# Designing a nanobody against a Serratia YcgJ family protein

The target is a YcgJ family protein from Serratia, possibly a single domain of it.

Target sequence: MSTRQWISRAGWRRGCLFFCVALGVTGAAAAANETALFFPDETPHVVCDATAGFCADAQGISFGLTALYLGAPAQDALLSRLAQAPMGALKRFTLSNGALCDSRLSACFTDASAQQRDVTLTRRLFGE

Starting nanobody, numbered sequentially rather than by an antibody scheme: EVQLVESGGGLVQAGGSLRLSCVASGIILGNHATAWYRQPPGNERDWVATIFETKAVYADSVKGRFTVSRDNAKNTLYLQMNSLEPEDTATYYCWDMQKEIWGQGTLVTVSS

Modelled complex:
Amino acid sequence: MSTRQWISRAGWRRGCLFFCVALGVTGAAAAANETALFFPDETPHVVCDATAGFCADAQGISFGLTALYLGAPAQDALLSRLAQAPMGALKRFTLSNGALCDSRLSACFTDASAQQRDVTLTRRLFGE
Amino acid sequence: EVQLVESGGGLVQAGGSLRLSCVASGIILGNHATAWYRQPPGNERDWVATIFETKAVYADSVKGRFTVSRDNAKNTLYLQMNSLEPEDTATYYCWDMQKEIWGQGTLVTVSS
């Protein structure tokens, strides 16, 4: 008697009929989060985050790239927000998906604890 | 090497005007967000103004009296200070946000 064996080990083989109904909801949530970040095709090693309101490159947050890809109003808001920000404000930043990037380390991490490197984001932004 | 050198500080009477300069070497100021800060005697360093390209933002305490500008040909940041008050007495520093480098400072003393 092993309903547990089917579900845990053969979920893709035997669960394909069950599985069709549950996927739609999860997929939609994931897609919504991914649209907050984009990587301009014309400019390698740049990340833009429309929700966080900035673009960054390997040198950190860029007011110029923010204007280029997110528009002049986004640049104006960013300048006002960071005008008196503490040391490192352009170099160490958090993206709307929760990732933390640090240009001084040439690395991005999956969250603010900086315990686990985000290999894909690090490669895309810093080219490692 | 990257250097920022402030000048133009001195003693001035309340109500007077003064223009500070910050000359940069080793970087091109026009490509950076740059700022003026000030440190009153015995106090912490306070933000004064930040400029990127032609856009500037100011602390409320100096808005309308101080103007930041940049001359890209001279690679120099300016702070025009008008209607000076004794509370403006401080050492003034320029700051490059991208390189995170301070100048040495220039002292402004505003007497009553």
């Amino acid at each position: 008697m092993s309903t547990r064996q089917w579900i845990s080990r053969a979920g893709w083989r035997r669960g394909c009929l069950f599985f069709c109904v549950a996927l739609g909801v999860t997929g939609a949530a994931a897609a919504a989060n991914e649209t907050a970040l984009f990587f301009p095709d014309e400019t390698p090693h740049v990340v833009c985050d429309a929700t966080a309101g900035f673009c960054a490159d390997a040198q950190g947050i860029s007011f110029g790239l923010t204007a280029l890809y997110l528009g002049a109003p986004a640049q104006d808001a960013l300048l006002s927000r960071l005008a008196q920000a503490p040391m490192g404000a352009l170099k160490r930043f958090t993206l709307s998906n929760g990732a933390l990037c640090d240009s001084r380390l040439s690395a991005c991490f999956t969250d603010a604890s900086a315990q686990q490197r985000d290999v894909t984001l690090t490669r895309r932004l810093f080219g490692e | 090497e990257v250097q920022l050198v402030e000048s133009g500080g001195g003693l001035v009477q309340a109500g007077g005007s003064l223009r500070l300069s910050c000359v940069a070497s080793g970087i091109i100021l026009g490509n950076h967000a740059t700022a003026w800060y000030r440190q009153p005697p015995g106090n912490e360093r306070d933000w004064v103004a930040t400029i990127f390209e032609t856009k500037a933002v100011y602390a409320d305490s100096v808005k309308g009296r101080f103007t930041v500008s940049r001359d890209n040909a001279k690679n120099t940041l300016y702070l025009q200070m008008n209607s000076l008050e004794p509370e403006d007495t401080a050492t003034y520093y320029c700051w490059d946000m991208q390189k995170e480098i301070w100048g040495q400072g220039t002292l402004v003393t505003v007497s009553s």

All structures and binding effects described here are computed, not measured in a laboratory.

## Round 1: Ala33 to Leu and Glu100 to Ile

What happens when the binder's Ala33 becomes Leu and its Glu100 becomes Ile? The modelled interaction gets weaker, so the starting sequence remains the working design.

Glu100, in CDR3, lies against the target's Met87, hydrogen bonds to the Gly88 backbone and forms a salt bridge with Arg104. Ile has no polar group and keeps only the Met87 contact, a likely cost. In CDR1, Leu33 reaches the target's Leu90 as well as Phe63, but the binder's Phe52 and Met97 lose contacts with target leucines.

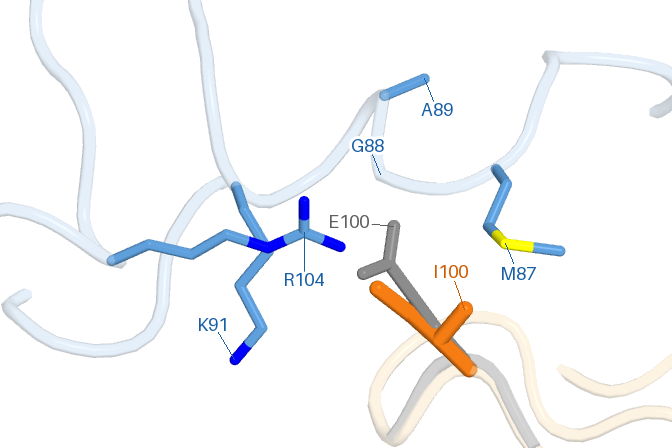
Glu100 to Ile near the target's Met87, Gly88 and Arg104, with the old side chain gray, the new one orange and target residues blue. In every panel, a dashed line is a polar contact in that particular model; the text follows the consensus of the predictions, so the two can differ.

## Round 2: Phe52 to Met and Val57 to Ser

How does the binder fare with Phe52 changed to Met and Val57 to Ser, both in CDR2? It is a much poorer predicted binder, and neither mutation is kept.

Phe52 rests against the target's Phe63, Gln75 and Leu79, while Val57 covers Ala83. Exchanging a rigid ring for a flexible chain and a nonpolar side chain for a small polar one may loosen this fit, but the variant has no reliable placement to inspect.

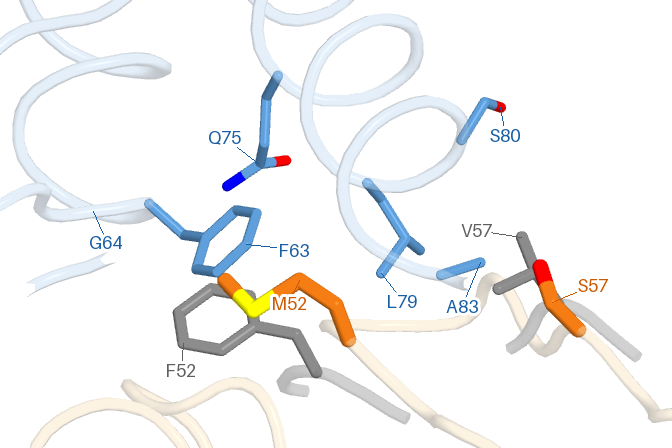
Phe52 to Met and Val57 to Ser, with the target's Phe63, Gln75, Leu79 and Ala83.

## Round 3: Glu53 to Asp and Met97 to Glu

What follows from changing the binder's Glu53 to Asp and Met97 to Glu? The modelled interaction becomes far weaker, and both are dropped.

Glu53, in CDR2, only grazes the target's Gln75, whereas Met97, in CDR3, nestles against Leu82 and Leu90. A carboxylate beside those leucines would give up water with no charged partner in return. That is a plausible cause, though the variant's position on the target is uncertain.

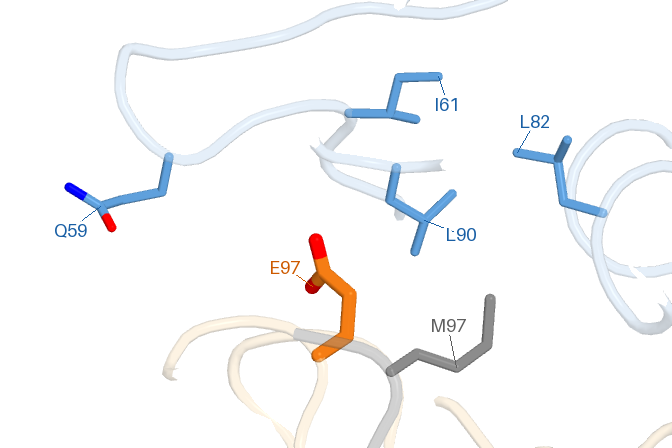
Met97 to Glu beside the target's Ile61, Leu82 and Leu90.

## Round 4: Ala33 to Val and Trp95 to Met

What do Ala33 to Val and Trp95 to Met do to the binder? They make it a better predicted binder, and the pair enters the working design.

Val33 keeps the contact with the target's Phe63 and offers more nonpolar surface than Ala. Met95, in CDR3, meets the target's Met87 as Trp did, and the binder's framework Trp102 now joins it there, although Met97 loses the target's Leu82. The slimmer Met95 may let Met87 settle between binder side chains, but neither mutation is tested alone.

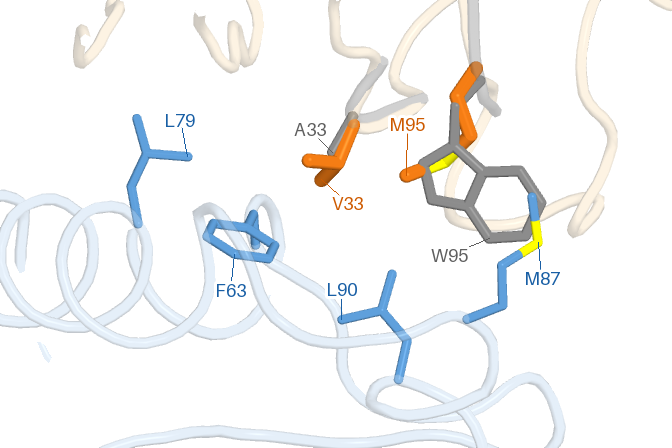
Ala33 to Val and Trp95 to Met, with the target's Phe63, Met87 and Leu90.

## Round 5: Phe52 to Tyr and Met97 to His

Next the binder's Phe52 becomes Tyr and Met97 becomes His: with what effect? The modelled interaction gets stronger, and both mutations are carried forward.

Tyr52 preserves the ring's contacts with the target's Phe63, Gln75 and Leu79, and its hydroxyl adds a hydrogen bond to the Gly64 backbone. His97 takes over Met's contact with the target's Leu90, which the binder's Gln98 no longer touches. The added bond could help, but the gain belongs to the pair.

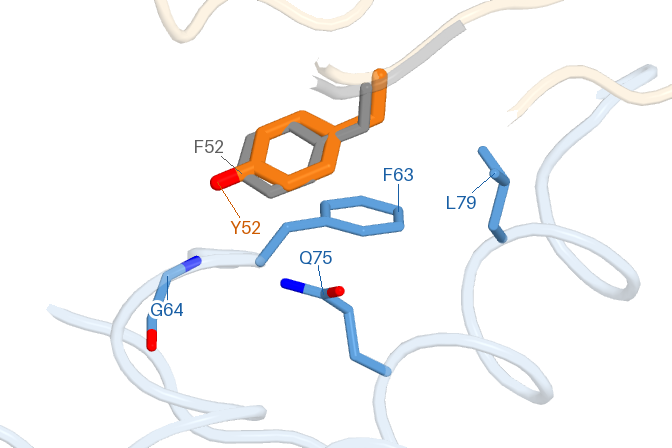
Phe52 to Tyr among the target's Phe63, Gly64, Gln75 and Leu79.

## Round 6: Lys55 to Asn and His97 to Leu

How does the binder respond to Lys55 becoming Asn and His97 becoming Leu? The result is a poorer predicted binder and is set aside.

Lys55, in CDR2, forms a salt bridge with the target's Asp76 and a hydrogen bond to Gln75. Neutral Asn offers only a hydrogen bond to Asp76, so lost charge pairing is a likely cost. Leu97 still touches the target's Leu90, a contact that the binder's Gln98 regains and Val33 loses.

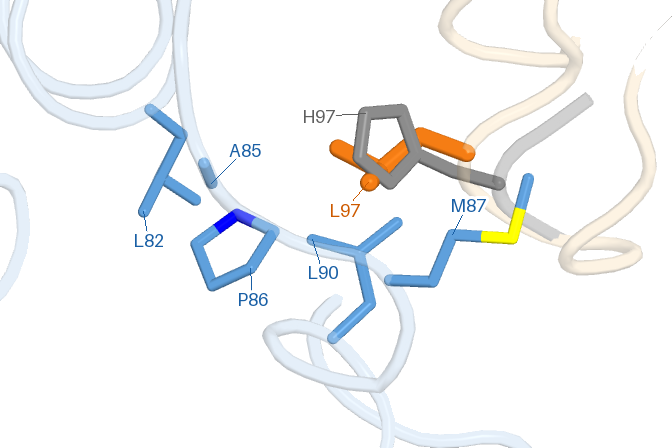
His97 to Leu near the target's Leu82, Met87 and Leu90.

## Round 7: Thr50 to Ser and Glu100 to Arg

What if the binder's Thr50 changes to Ser and Glu100 to Arg? The modelled interaction weakens sharply, and the working design stands.

Thr50, in CDR2, both touches the target's Ala83 and hydrogen bonds to its backbone; Ser retains the hydroxyl but lacks the methyl group. Arg100 reverses a charge that faces the target's Lys91 and Arg104. Repulsion is a reasonable guess, since no dependable complex emerges.

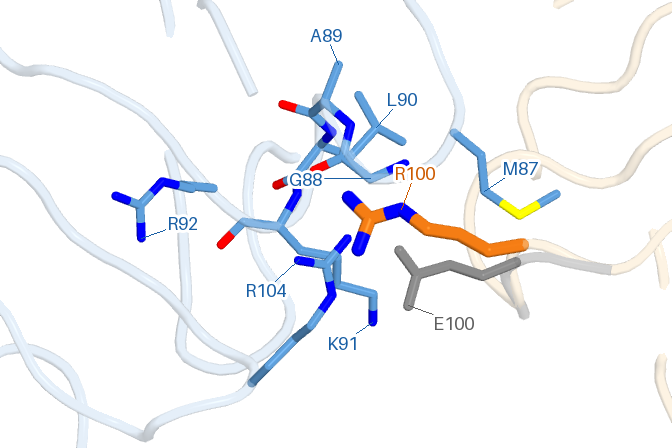
Glu100 to Arg, laid onto the earlier design's pose, near the target's Met87, Lys91 and Arg104.

## Round 8: Lys55 to Pro and Val57 to Ile

Where do Lys55 to Pro and Val57 to Ile leave the binder? It is a poorer predicted binder, so neither is adopted.

Pro55 gives up the bonds to the target's Gln75 and Asp76 and merely brushes Leu79. Ile57 adds the target's Ser80 to the Leu79 and Ala83 contacts that Val makes. That wider reach apparently cannot offset the missing salt bridge or any strain from proline's restricted backbone.

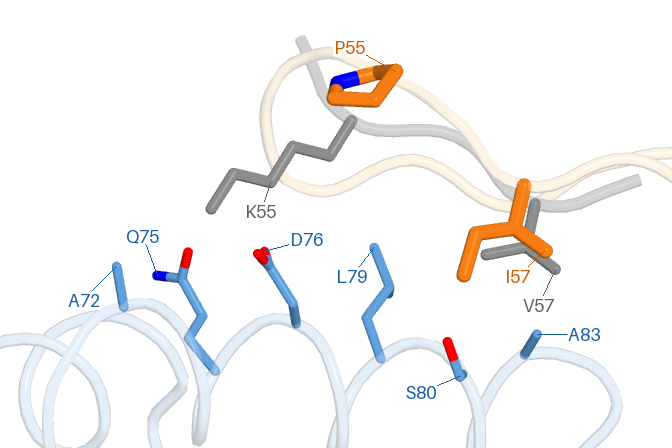
Lys55 to Pro and Val57 to Ile, with the target's Asp76, Leu79, Ser80 and Ala83.

## Round 9: Val33 to Leu and Tyr52 to Arg

What comes of changing the binder's Val33 to Leu and Tyr52 to Arg? The modelled interaction is about as strong as before, and the working design keeps Val and Tyr.

Leu33 touches the target's Phe63 and Leu90, just as Val does. Arg52 holds on to Phe63 but loses Gln75, Leu79 and the bond to Gly64. Elsewhere the binder's Gln98 gains the target's Leu90, and Lys55 loses its bond to the target's Gln75. The contacts do not explain why these losses cost so little.

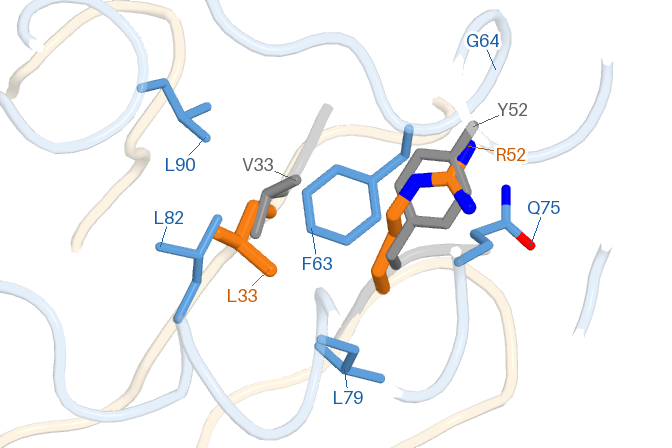
Val33 to Leu and Tyr52 to Arg, with the target's Phe63, Gln75, Leu79 and Leu90.

## Round 10: Tyr52 to Thr and Gln98 to Arg

How do Tyr52 to Thr and Gln98 to Arg affect the binder? Together they give a far poorer predicted binder and are discarded.

The short Thr52 reaches the target's Phe63 and Leu79, but not Gln75 or Gly64, and the binder's Val33 loses the target's Leu90. Arg98, in CDR3, keeps the backbone hydrogen bond to the target's Lys91, touches Gln59 and forms a salt bridge with the target's Asp57. A new salt bridge evidently does not guarantee a net gain.

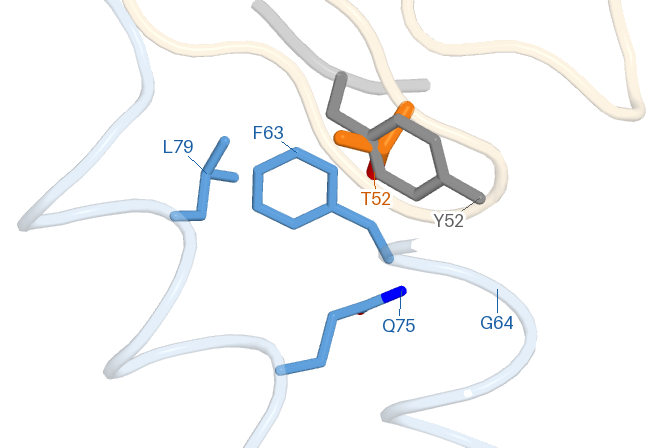
Tyr52 to Thr beside the target's Phe63, Gly64, Gln75 and Leu79.

## Round 11: Thr50 to Leu and Lys55 to Tyr

What is the effect of turning the binder's Thr50 into Leu and Lys55 into Tyr? The modelled interaction is much weaker, and neither mutation stays.

Leu lacks the hydroxyl that Thr offers to the target's Ala83 backbone, and Tyr lacks the charge that pairs with Asp76. Both are also bulkier, which may crowd the target's helix, though the variant cannot be placed with confidence.

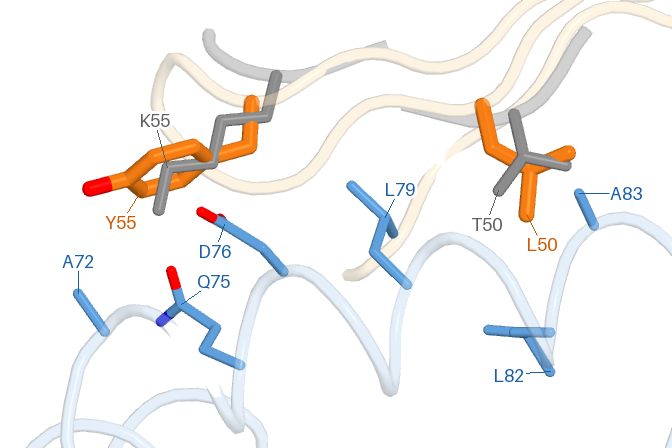
Thr50 to Leu and Lys55 to Tyr, with the target's Asp76, Leu79 and Ala83.

## Round 12: Gly30 to Arg and Gln98 to Asn

What changes when the binder's Gly30 becomes Arg and Gln98 becomes Asn? This variant is a better predicted binder and becomes the working design.

Position 30, in CDR1, makes no lasting target contact as Gly or Arg. Asn98 keeps the backbone hydrogen bond to the target's Lys91, while the binder's Lys55 loses its bond to the target's Gln75. Loop shape or overall charge might matter, but the contacts do not account for the gain.

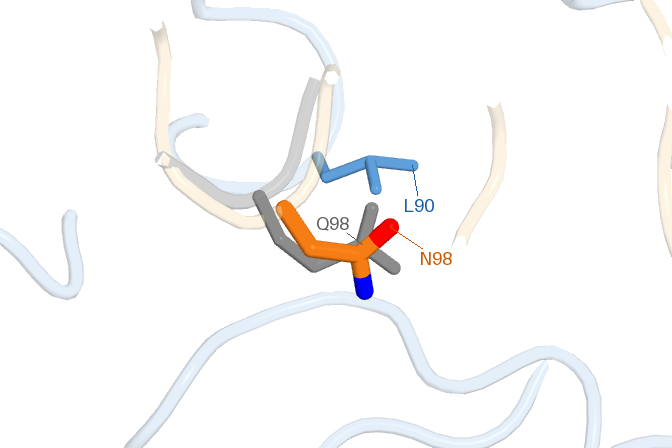
Gln98 to Asn near the target's Leu90.

## Round 13: Thr50 to Trp and Met95 to Ile

How does the binder do with Thr50 changed to Trp and Met95 to Ile? The modelled interaction gets far weaker, so the pair is left behind.

Trp50 spreads across the target's Leu79, Leu82 and Ala83 and hydrogen bonds to the Leu79 backbone. However, the Ala83 backbone loses its bonds to both position 50 and the binder's framework Trp47, suggesting that the large ring disturbs a close fit. Ile95 still touches the target's Met87.

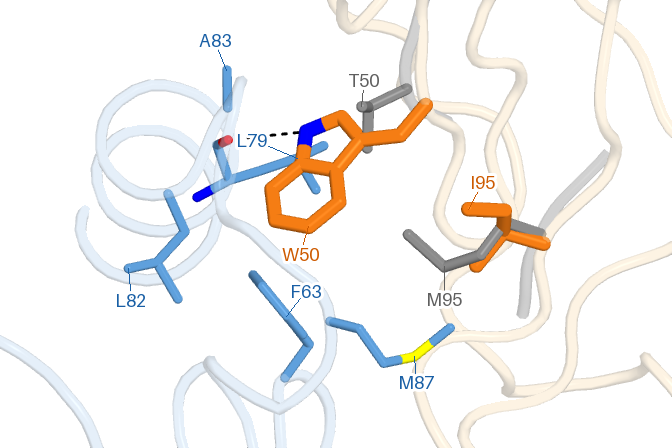
Thr50 to Trp and Met95 to Ile, with the target's Leu79, Leu82, Ala83 and Met87.

## Round 14: Glu100 to Gln and Ile101 to Tyr

What results from Glu100 to Gln and Ile101 to Tyr in the binder's CDR3? The variant is a poorer predicted binder and is not retained.

Gln100 still lies against the target's Met87 and Lys91 and touches Gly88, but the hydrogen bond to Gly88 and the salt bridge with Arg104 disappear. Position 101 only skims the target's Met87 either way. Because Gln is so close to Glu in shape, the missing charge is the likelier cause.

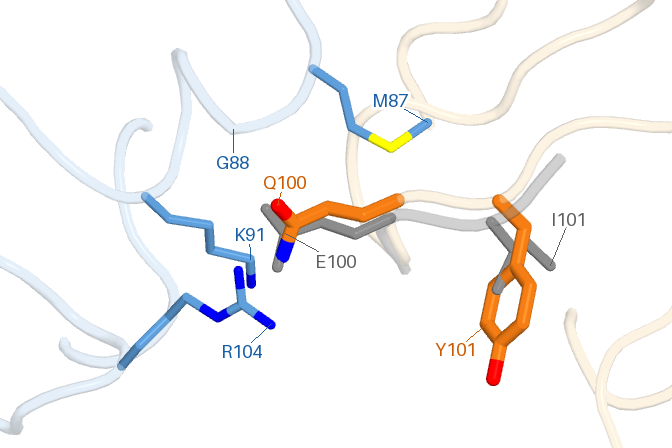
Glu100 to Gln and Ile101 to Tyr, with the target's Met87, Gly88, Lys91 and Arg104.

## Round 15: Tyr52 to Asn and Val57 to Ala

What happens with Asn replacing the binder's Tyr52 and Ala replacing Val57? A large drop in the modelled interaction leaves the working design unchanged.

Asn52 retains the target's Phe63 but loses Gln75 and Leu79. Ala57 hardly reaches the target's Leu79 and Ala83, and the binder shifts position. Shrinking both side chains probably removes too much support along this helix.

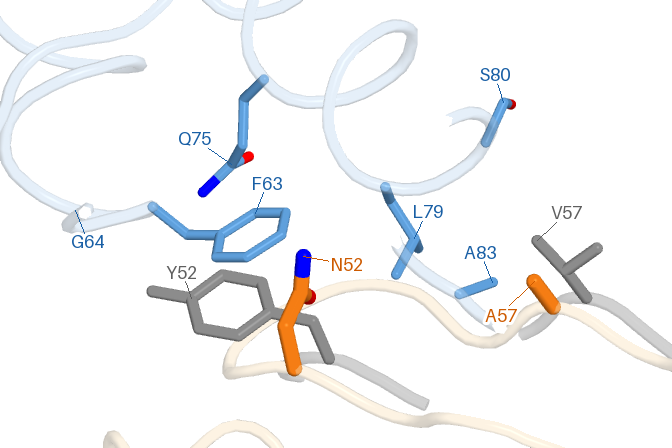
Tyr52 to Asn and Val57 to Ala, with the target's Phe63, Gln75, Leu79 and Ala83.

## Round 16: His97 to Phe and Asn98 to Met

How does the binder's CDR3 take His97 to Phe and Asn98 to Met? The design becomes a much poorer predicted binder, and both are rejected.

Phe97 keeps the contact with the target's Leu90, but position 98 loses its backbone bond to Lys91. The binder's Val33 also loses the target's Leu90, and its framework Tyr37 loses a hydrogen bond to the target's Ala85 backbone. Since a side-chain change cannot remove a backbone bond directly here, the loop may be sitting differently.

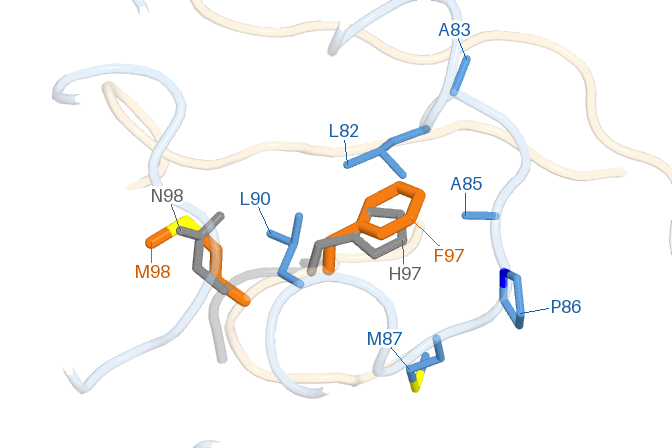
His97 to Phe and Asn98 to Met, with the target's Ala85, Met87 and Leu90.

## Round 17: Tyr52 to Met and Asn98 to Glu

What about changing the binder's Tyr52 to Met and Asn98 to Glu? The modelled interaction turns much weaker, and neither goes forward.

Met52 reaches the target's Phe63, Gln75 and Leu79, as Tyr does. Glu98, however, loses the backbone bond to the target's Lys91, and the binder's Glu100 loses touch with that lysine too. Disturbance around Lys91 is a plausible cause, though Met may also fit less snugly than a ring.

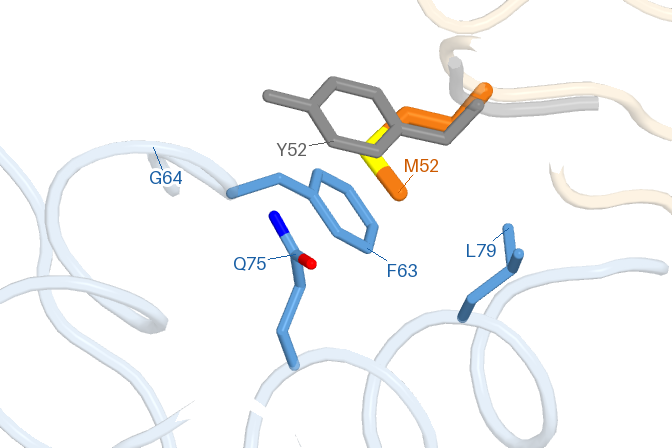
Tyr52 to Met among the target's Phe63, Gln75 and Leu79.

## Round 18: Glu53 to Gly and His97 to Arg

What do Glu53 to Gly and His97 to Arg mean for the binder? They yield a poorer predicted binder and are not taken up.

Position 53 has no persistent target contact before or after. Arg97 keeps the target's Leu90 and adds hydrogen bonds to the Ala83 and Ala85 backbones, but the binder's Tyr37 loses its own bond to Ala85. Burying a charge, or loosening CDR2 with glycine, may outweigh the new bonds.

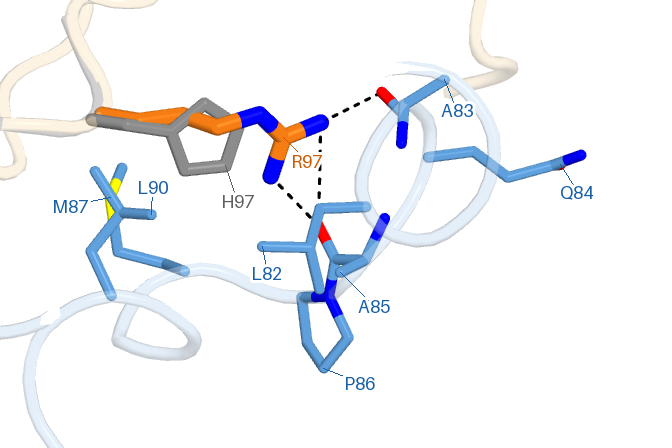
His97 to Arg near the target's Ala83, Ala85 and Leu90.

## The resulting design

The best design overall comes from round 12. It carries Gly30 to Arg, Ala33 to Val, Phe52 to Tyr, Trp95 to Met, Met97 to His and Gln98 to Asn. It is a far better predicted binder than the start, and its interface is modelled with confidence.

Final sequence: EVQLVESGGGLVQAGGSLRLSCVASGIILRNHVTAWYRQPPGNERDWVATIYETKAVYADSVKGRFTVSRDNAKNTLYLQMNSLEPEDTATYYCMDHNKEIWGQGTLVTVSS

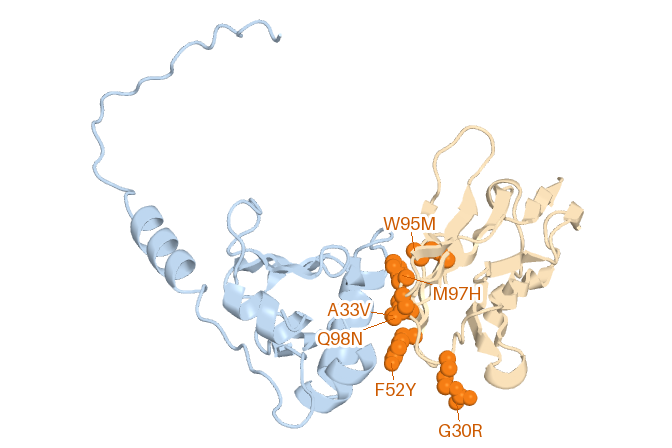
The whole final complex, with the target pale blue, the binder pale orange and side chains that differ from the start as orange spheres.

## What this target wants from a binder

The predictions favor nonpolar cover for the target's Phe63, Leu79, Ala83, Met87 and Leu90, supplied by the binder's Val33, Tyr52, Val57, Met95, His97 and Trp102. Tyr is the preferred choice at 52, although its bond to the target's Gly64 is absent from the final model and Arg is tolerated alongside Leu33. At 97, His fares better than the Leu, Phe and Arg variants.

They also favor an acid at binder position 100, facing the target's Arg104, and a lysine at 55, facing Asp76. Backbone hydrogen bonds complete the fit: the binder's Trp47 and small, hydroxyl-bearing Thr50 hold the target's Ala83, Tyr37 holds Ala85, and the main chain of the compact Asn98 holds Lys91.

The predictions argue against removing either salt bridge, replacing Thr50, shrinking positions 52 and 57 together, or placing Glu at 97 or Arg, Met or Glu at 98. Because every mutation is tested in a pair, these preferences are inferences. Across the rounds, they favor preserving the existing bonds over adding contacts that displace them.